# Editing an antibody Fv against the molybdopterin synthase catalytic subunit

The binder covered a patch of the molybdopterin synthase catalytic subunit made up of a highly charged helix, the strands beside it, a loop and part of the N-terminal helix. Every effect on binding described here, like every structure, was computed, and none was tested in a laboratory.

Target sequence: MIDNWLREIKENPQSKSAGMILIHNGIVRETSKDGKPVKGMKLSYDAKKLNEIIHDIKTKQGIVDVRVWINEGELKVGDDIMIVLVAGRLRTDVFPALQELVGKIKNEVVNEEEIF

Starting Fv: VH: EVQLQESGPSLVKPSQTLSLTCSVTGDVYGIVIWSWIRKFPGNKLEYMGYITNSGSAYYHPSLKSRISITRDTSKNQYYLQLNSVTTEDTATYYCASFLGEVWGAGTTVTVSS VL: DIVLTQSPATLSVTPGDSVSLSCRASQSVKNSLHWYQQKSHESPRLLIKYASRLASGIPSRFSGSGSGTDFTLSINSVETEDFGMYFCQQDDKDHVTFGGGTKLEIK

This is the structural model for those sequences.
């Protein structure tokens, strides 16, 4: 998935203004934030909220492309939770956009239910 | 940019299954929900249902017993199946993004013996 | 089901007139109410999302207002390309519904 996304962006003439591609790949850890053993995760997401957030990020200055995939279902330790990509003109455009996008996804879009 | 194009039969007999394909080209990754909508004679719209990027599908309750929306991610194609059609299913069928930010041109399907 | 009642069913106007189209929901849909235009032989076109947010590429003469159960689409100084059908749509509940439409026609 990631390799295909990178190839598609680099081969797309309409993406020639991109000077940076930044990727967040969330994965299921073997322990929770407080150190308890994790067996897996039940993941769902609000696709309507995600649609709105992606559109808003795509309209920001210097943003060329935005890609999001969320691994809905029951996940095992080591499985991908999500892959989030932002391509854009400059580092100063892309870093804040990815940080905002991932933050909103985690706070407003996904429901992560760890299984102990 | 994203472009959508519907394809399938223009005539289906009563009791048969209507099968339509939505082919998507361009920047498909900015769109996370794919919808089927139809327009009846008399200018009434019905939101038939949608499918998410992860393959979760939602259907209008009146269609739930006979509708299926699926996808093939390798082909960037989305499919509508509507079982046991009647003449009341005669309509123009559209694929679109969730809020209709982008629409296909539509395909007219007539259900007639 | 959420029933969306649009009024009037038909509105006949002269270009340059300002008009308002009504959409009433049978129960609250909060701000999850959207407006579409459809001209003859064309696909629908999103005008307003979330009651009042102008969609990309839509002229500023279009505006939306309301929340809960009562919503209004306003067109300031109707132009000849504005004639056609107008639909409201809600997605607050599990299933999406459309209103019956308002036909905007030349007087």
């Amino acid at each position: 998935m990631i390799d295909n996304w990178l190839r598609e962006i680099k081969e797309n003439p309409q993406s020639k203004s991109a000077g940076m591609i930044l990727i967040h790949n969330g994965i299921v850890r073997e322990t929770s934030k407080d150190g308890k053993p994790v067996k897996g995760m039940k993941l769902s997401y609000d696709a309507k909220k995600l649609n709105e957030i992606i559109h808003d990020i795509k309209t920001k200055q210097g943003i060329v492309d935005v890609r999001v995939w969320i691994n809905e279902g029951e996940l095992k330790v080591g499985d991908d939770i999500m892959i989030v990509l932002v391509a854009g003109r400059l580092r100063t455009d892309v870093f804040p956009a990815l940080q905002e996008l991932v933050g909103k996804i985690k706070n407003e879009v996904v429901n992560e239910e760890e299984i102990f | 940019e994203v472009q959508l194009q519907e394809s399938g039969p223009s005539l289906v007999k009563p009791s048969q299954t209507l099968s339509l394909t939505c082919s998507v080209t361009g920047d498909v990754y900015g769109i996370v929900i794919w919808s089927w909508i139809r327009k009846f004679p008399g200018n009434k719209l019905e939101y038939m249902g949608y499918i998410t990027n992860s393959g979760s599908a939602y259907y209008h309750p009146s269609l739930k017993s006979r509708i299926s929306i699926t996808r093939d991610t390798s082909k960037n194609q989305y499919y509508l199946q509507l079982n046991s059609v009647t003449t009341e299913d005669t309509a123009t069928y559209y694929c679109a993004s969730f809020l209709g930010e982008v629409w296909g041109a539509g395909t007219t399907v007539t259900v007639s013996s | 089901d959420i029933v969306l009642t649009q009024s009037p069913a038909t509105l006949s106007v002269t270009p340059g007139d300002s008009v308002s189209l009504s959409c009433r929901a049978s129960q609250s849909v909060k701000n999850s109410l959207h407006w579409y235009q459809q001209k003859s032989h064309e696909s629908p076109r999103l005008l307003i999302k979330y009651a009042s947010r102008l969609a990309s590429g839509i002229p500023s003469r279009f505006s939306g207002s309301g929340s809960g159960t009562d919503f209004t689409l306003s067109i300031n100084s109707v132009e000849t390309e504005d004639f056609g059908m107008y639909f409201c749509q809600q997605d607050d509940k599990d299933h999406v519904t459309f209103g019956g439409g308002t036909k905007l026609e030349i007087k």

On the target, the main helix presented A47, K48, L50, N51, E52, I54, H55, D56 and K58. The strands contributed Y45 and D65 through V68, the loop E72, and the N-terminal helix W5 and E8.

Binder residues are marked heavy or light and numbered sequentially along each chain. Each variant was built on and compared with the reference, the best design up to that point, which at first was the starting Fv.

## Heavy Y29→F + F98→A

Heavy Y29 in CDR-H1 lay against target W5, E8 and R67, while heavy F98 in CDR-H3 rested on target K48. One edit removed a hydroxyl and the other a whole ring.

The pair was predicted to impair binding and was dropped. No reliable pose emerged. Losing a polar group near charged residues or losing cover for the lysine could each have been responsible.

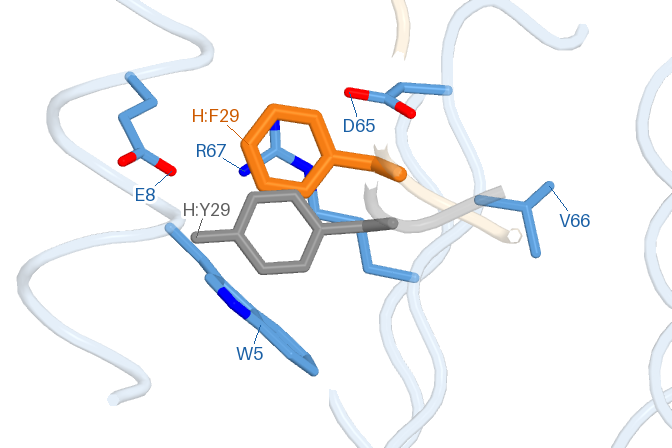
Heavy Y29→F near target W5, E8 and R67, with the old side chain in gray, the new one in orange and target residues in blue. Dashes in these pictures mark polar contacts in a single prediction; the text counts only contacts that most of the models share.

## Light D91→Q

Light D91 in CDR-L3 touched target K48 and made a backbone hydrogen bond with it. Glutamine is longer and uncharged.

This variant ranked lower, and its placement on the target was uncertain. A backbone bond need not depend on the side chain, so the cost may have come from removing a negative charge near the lysine or from crowding it.

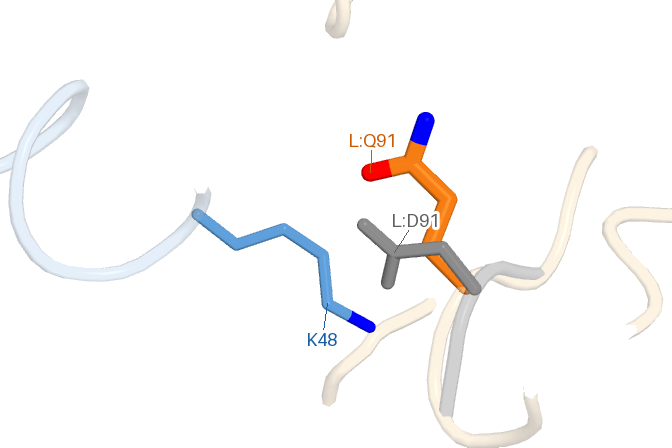
Light D91→Q beside target K48, with the variant overlaid on the earlier design's pose.

## Light Y50→S

The ring of light Y50 in CDR-L2 leaned on target E52. Serine kept a hydroxyl but on a much shorter side chain.

The result was a poorer predicted binder with no well-defined pose. Serine probably could not reach across the space that the ring had filled.

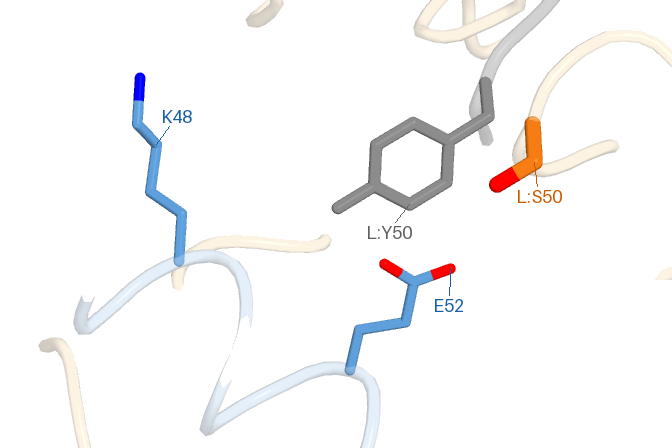
Light Y50→S with target K48 and E52.

## Heavy Y29→H

Histidine put a smaller, more polar ring where heavy Y29 had met target W5, E8 and R67.

The edit was predicted to be harmless but brought no clear gain, so the reference stayed. Heavy H29 still touched target W5 and R67, and now hydrogen-bonded to E8 and R67. Elsewhere, heavy E101 lost its hydrogen bond to target N51, which may have offset the new bonds.

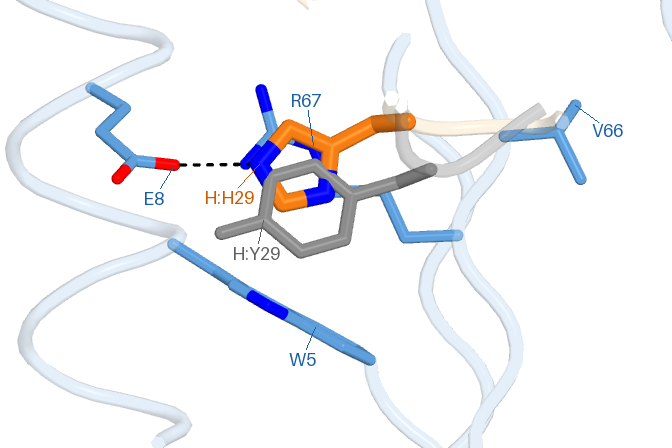
Heavy Y29→H among target W5, E8, V66 and R67.

## Heavy T52→V + light R53→N

Heavy T52 in CDR-H2 only grazed target Y45, A47 and E72. Light R53 in CDR-L2 formed salt bridges with target E52 and D56.

Together the edits were predicted to be harmful, and the complex could not be modelled with confidence. Asparagine lacks the charge and reach for those bridges, and valine lacks threonine's hydroxyl. Neither edit was tried alone, so the blame could not be divided.

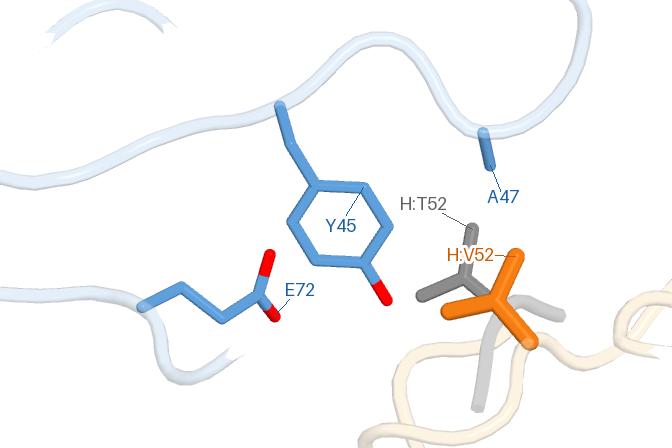
Heavy T52→V near target Y45, A47 and E72.

## Heavy I33→M + N53→W

Heavy I33 in CDR-H1 sat against target A47 and K48, whereas heavy N53 in CDR-H2 made only glancing contact with target Y45 and V68.

The modelled interface deteriorated, leaving no dependable pose. Flexible methionine may have fitted less well than branched isoleucine, or tryptophan may have been too bulky. The paired result did not distinguish these possibilities.

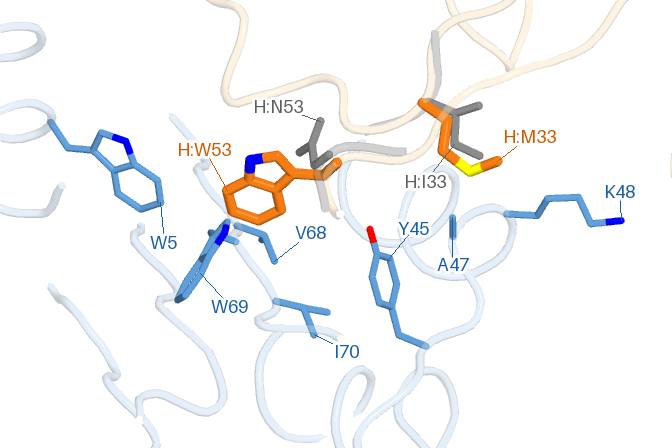
Heavy I33→M + N53→W overlaid on the earlier design's pose, near target Y45, A47, K48 and V68.

## Light Y50→G

Glycine removed the entire side chain with which light Y50 had covered target E52.

This variant ranked below the reference and had no settled position on the target. Taken with the serine result, it suggested that the bulk of the ring mattered. Glycine may also have loosened the loop.

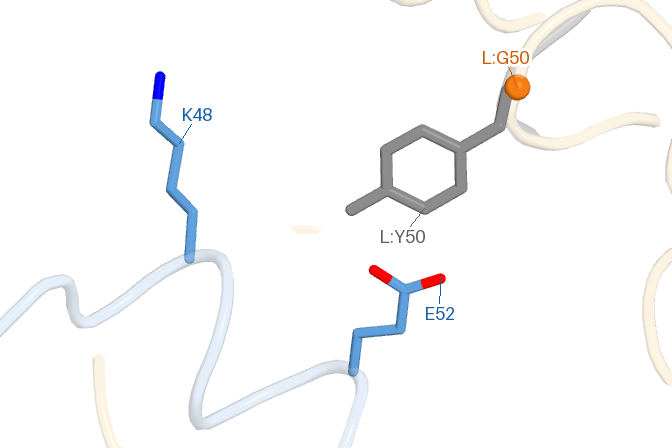
Light Y50→G with target K48 and E52, superimposed on the earlier design's pose.

## Heavy Y29→H + N53→F

Histidine again replaced heavy Y29 at target W5, E8 and R67. This time phenylalanine also replaced heavy N53, which had scarcely reached target Y45 and V68.

The combination was a far better predicted binder and became the reference. Heavy F53 nestled against target Y45, L50, V68 and W69, while heavy H29 hydrogen-bonded to target E8 and R67 but left W5. Heavy T52 and S54 gained hydrogen bonds to target Y45, and heavy V32 reached target A47.

Because histidine alone had changed little, phenylalanine probably drove the gain, filling a hydrophobic patch poorly suited to a small amide. It was not tried without histidine, so the two may have cooperated.

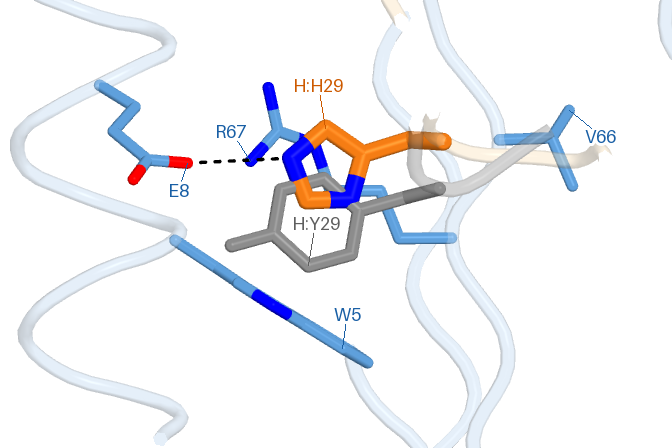
Heavy Y29→H in the paired variant, with target W5, E8, V66 and R67.

## Heavy I33→L

Leucine offered the same size and hydrophobicity as heavy I33, the residue against target A47 and K48, but moved the branch one carbon outward.

Binding was predicted to be greatly impaired, and no trustworthy pose was found. The contacts did not explain so large an effect. Both replacements tried here lacked isoleucine's branch next to the backbone, which pointed tentatively to a need for that shape.

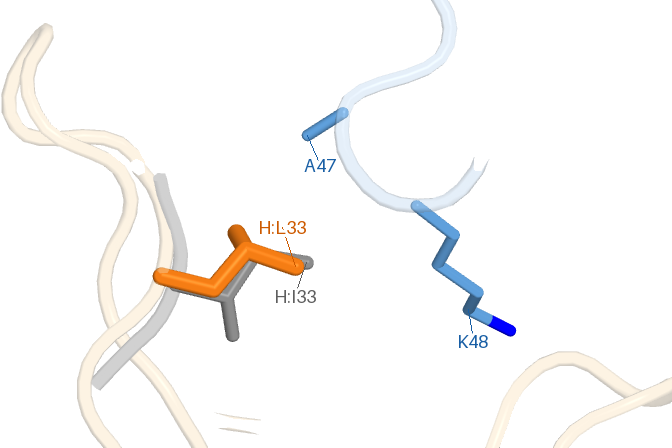
Heavy I33→L beside target A47 and K48.

## Heavy S54→D

Heavy S54 in CDR-H2 hydrogen-bonded to target Y45 and E72 and also lay against the tyrosine.

The aspartate variant ranked far lower, with its binding mode unresolved. Aspartate probably could not replace serine as a hydrogen-bond donor, and it would have brought a negative charge up to the target's glutamate.

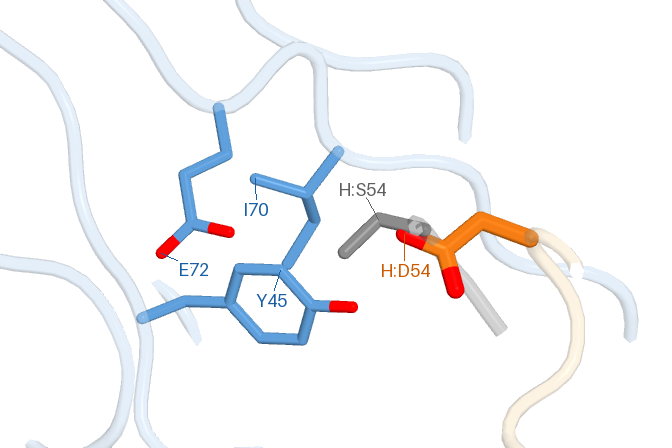
Heavy S54→D with target Y45, I70 and E72.

## Heavy H29→E

Heavy H29 bonded to both target E8 and R67 and rested on the arginine. Glutamate exchanged its ring for a flexible acid.

This was predicted to be very harmful, and the pose became unreliable. Although target R67 might have welcomed an acid, target E8 and D65 were nearby, as was heavy D27. Repulsion and the loss of the ring were both plausible causes.

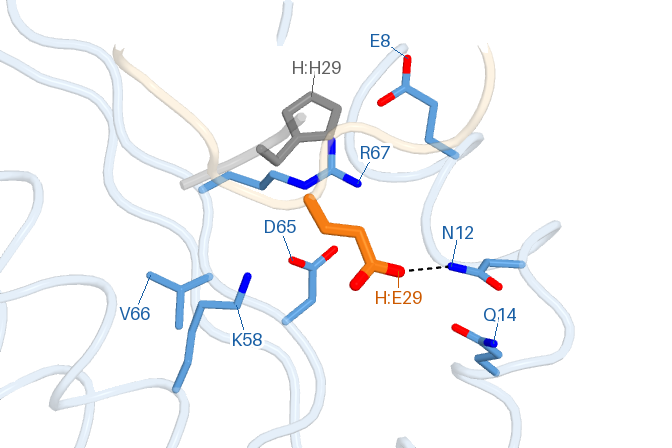
Heavy H29→E among target E8, K58, D65 and R67.

## Heavy E101→Y

Heavy E101 in CDR-H3 had no lasting contact with the target in the reference. Tyrosine replaced its charge with a large, neutral ring.

The modelled interface improved, and the edit was carried forward. Heavy Y101 hydrogen-bonded to target E52 and lay against E52 and H55. Heavy V32 gained a backbone hydrogen bond to target N51, heavy F98 reached N51, and heavy L99 reached E52. In exchange, heavy F53 lost target W69 and light R53 lost its bridge to target E52.

The likely benefit was that an idle acid near an acidic stretch of helix gave way to a side chain able to cover it and donate a hydrogen bond.

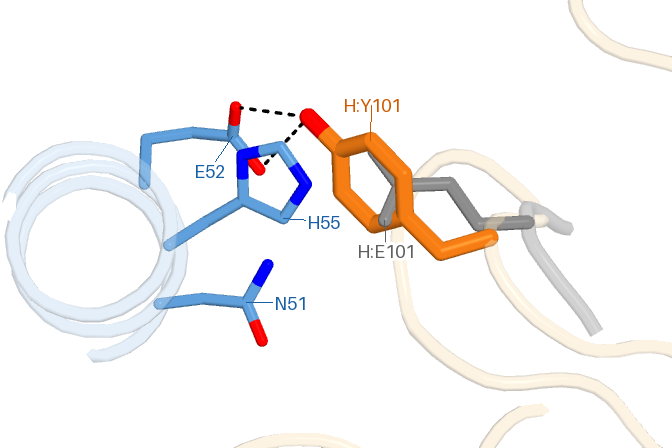
Heavy E101→Y with target N51, E52 and H55.

## Heavy S54→V

Valine put a branched, nonpolar group where heavy S54 had bonded to target Y45 and E72.

It made a much poorer predicted binder. Heavy V54 still touched target Y45, but both hydrogen bonds were gone. Along with the aspartate result, this implied that the site needed a small hydroxyl donor.

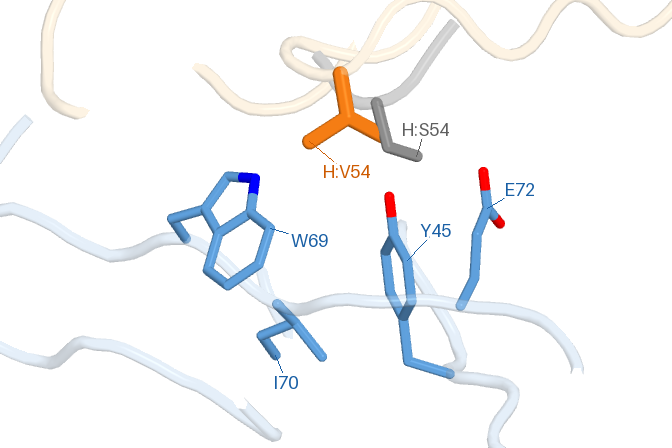
Heavy S54→V near target Y45, W69, I70 and E72.

## Heavy S56→Y

Heavy S56 in CDR-H2 also hydrogen-bonded to target E72. Tyrosine retained a hydroxyl but held it much farther from the backbone.

The modelled interface deteriorated sharply. Heavy Y56 found no stable partner, and a new backbone hydrogen bond between light K93 and target K48 did not compensate. The longer side chain had probably carried its hydroxyl out of reach of the glutamate.

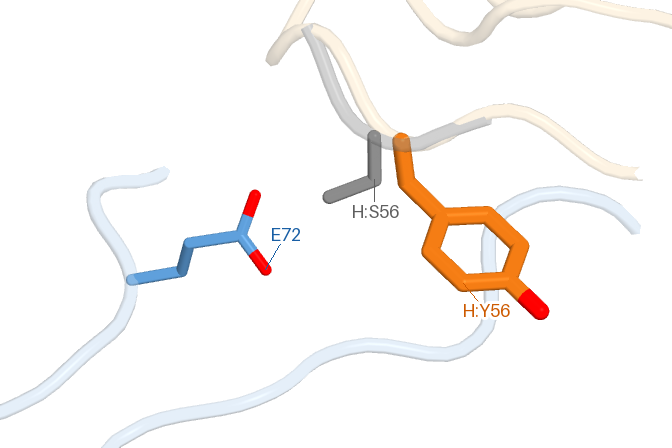
Heavy S56→Y with target E72.

## Light V96→E

Light V96 in CDR-L3 made no consistent contact with the target. Glutamate added both length and negative charge.

The edit was predicted to improve binding, and this variant became the reference. Light E96 formed a salt bridge with target K48, although heavy L99 lost touch with target E52. The acid probably helped by supplying a direct charge partner for a lysine already flanked by binder side chains.

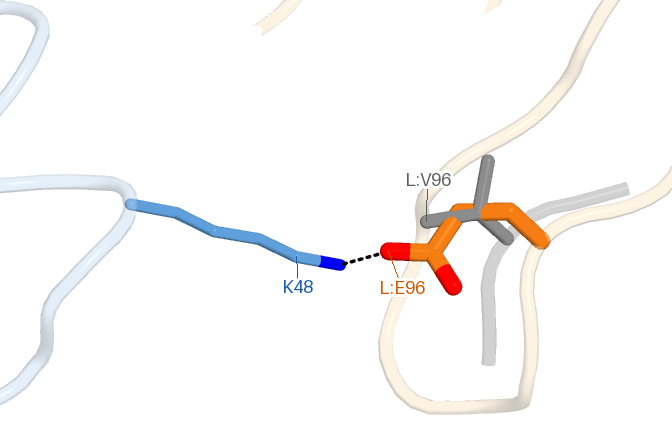
Light V96→E beside target K48.

## Heavy F53→M

Heavy F53 lay against target Y45, L50 and V68. Methionine kept the hydrophobic character without the ring.

The variant ranked about level with the reference, so phenylalanine stayed. Heavy M53 held on to target Y45 and L50 and touched I70 in place of V68. The patch appeared to need nonpolar bulk more than an aromatic ring as such.

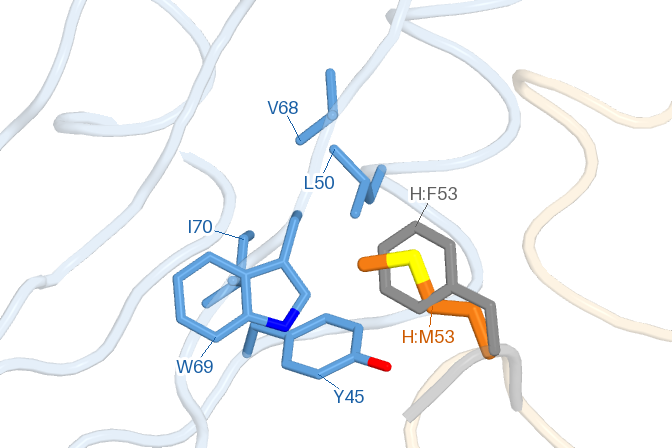
Heavy F53→M among target Y45, L50, V68 and I70.

## The best design

The best design carried heavy Y29→H + N53→F + E101→Y and light V96→E. It was a far better predicted binder than the starting Fv, with a confidently modelled interface.

Final Fv: VH: EVQLQESGPSLVKPSQTLSLTCSVTGDVHGIVIWSWIRKFPGNKLEYMGYITFSGSAYYHPSLKSRISITRDTSKNQYYLQLNSVTTEDTATYYCASFLGYVWGAGTTVTVSS VL: DIVLTQSPATLSVTPGDSVSLSCRASQSVKNSLHWYQQKSHESPRLLIKYASRLASGIPSRFSGSGSGTDFTLSINSVETEDFGMYFCQQDDKDHETFGGGTKLEIK

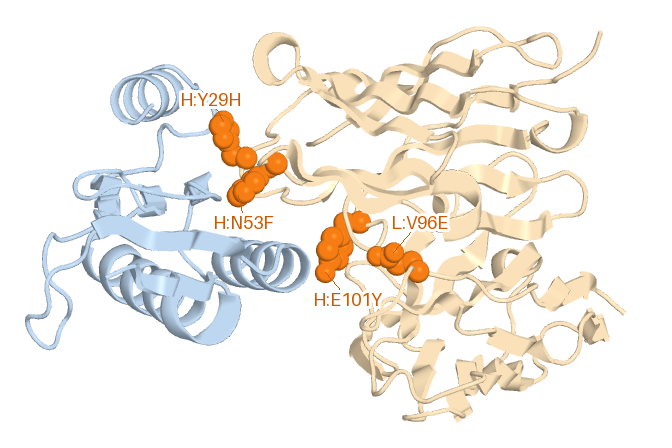
The final complex, with the target in pale blue, the binder in pale orange and side chains that differ from the start as orange spheres.

## What this target wants from a binder

Against target Y45, L50 and V68, the predictions favored phenylalanine or methionine at heavy 53. Tryptophan ranked lower, but only in a paired edit. Next to this patch they favored small hydroxyls: heavy T52 and S54 bonded to target Y45, and S54 to E72. Serine was also preferred at heavy 56, although its bond was absent from the final model.

Around target K48, they favored nonpolar cover together with acids. Heavy I33, Y50 and F98 lay against the lysine, light D91 made a backbone bond, and light E96 paired with its charge. Along the same helix, heavy V32 covered target A47, L50 and N51. Tyrosines at heavy 101 and light 50 suited target E52, which also formed a salt bridge with light K49 in the final model.

Near target R67, they favored a polar ring at heavy 29, either histidine or tyrosine, with heavy D27 bridging to target K58.

The changes to avoid, by these predictions, were an acid at heavy 29 or 54, valine at heavy 54, a large ring at heavy 56, a tiny residue at light 50, glutamine at light 91, and even leucine at heavy 33. The predicted gains came from variants that gave a barely engaged position a side chain matched to the target surface facing it.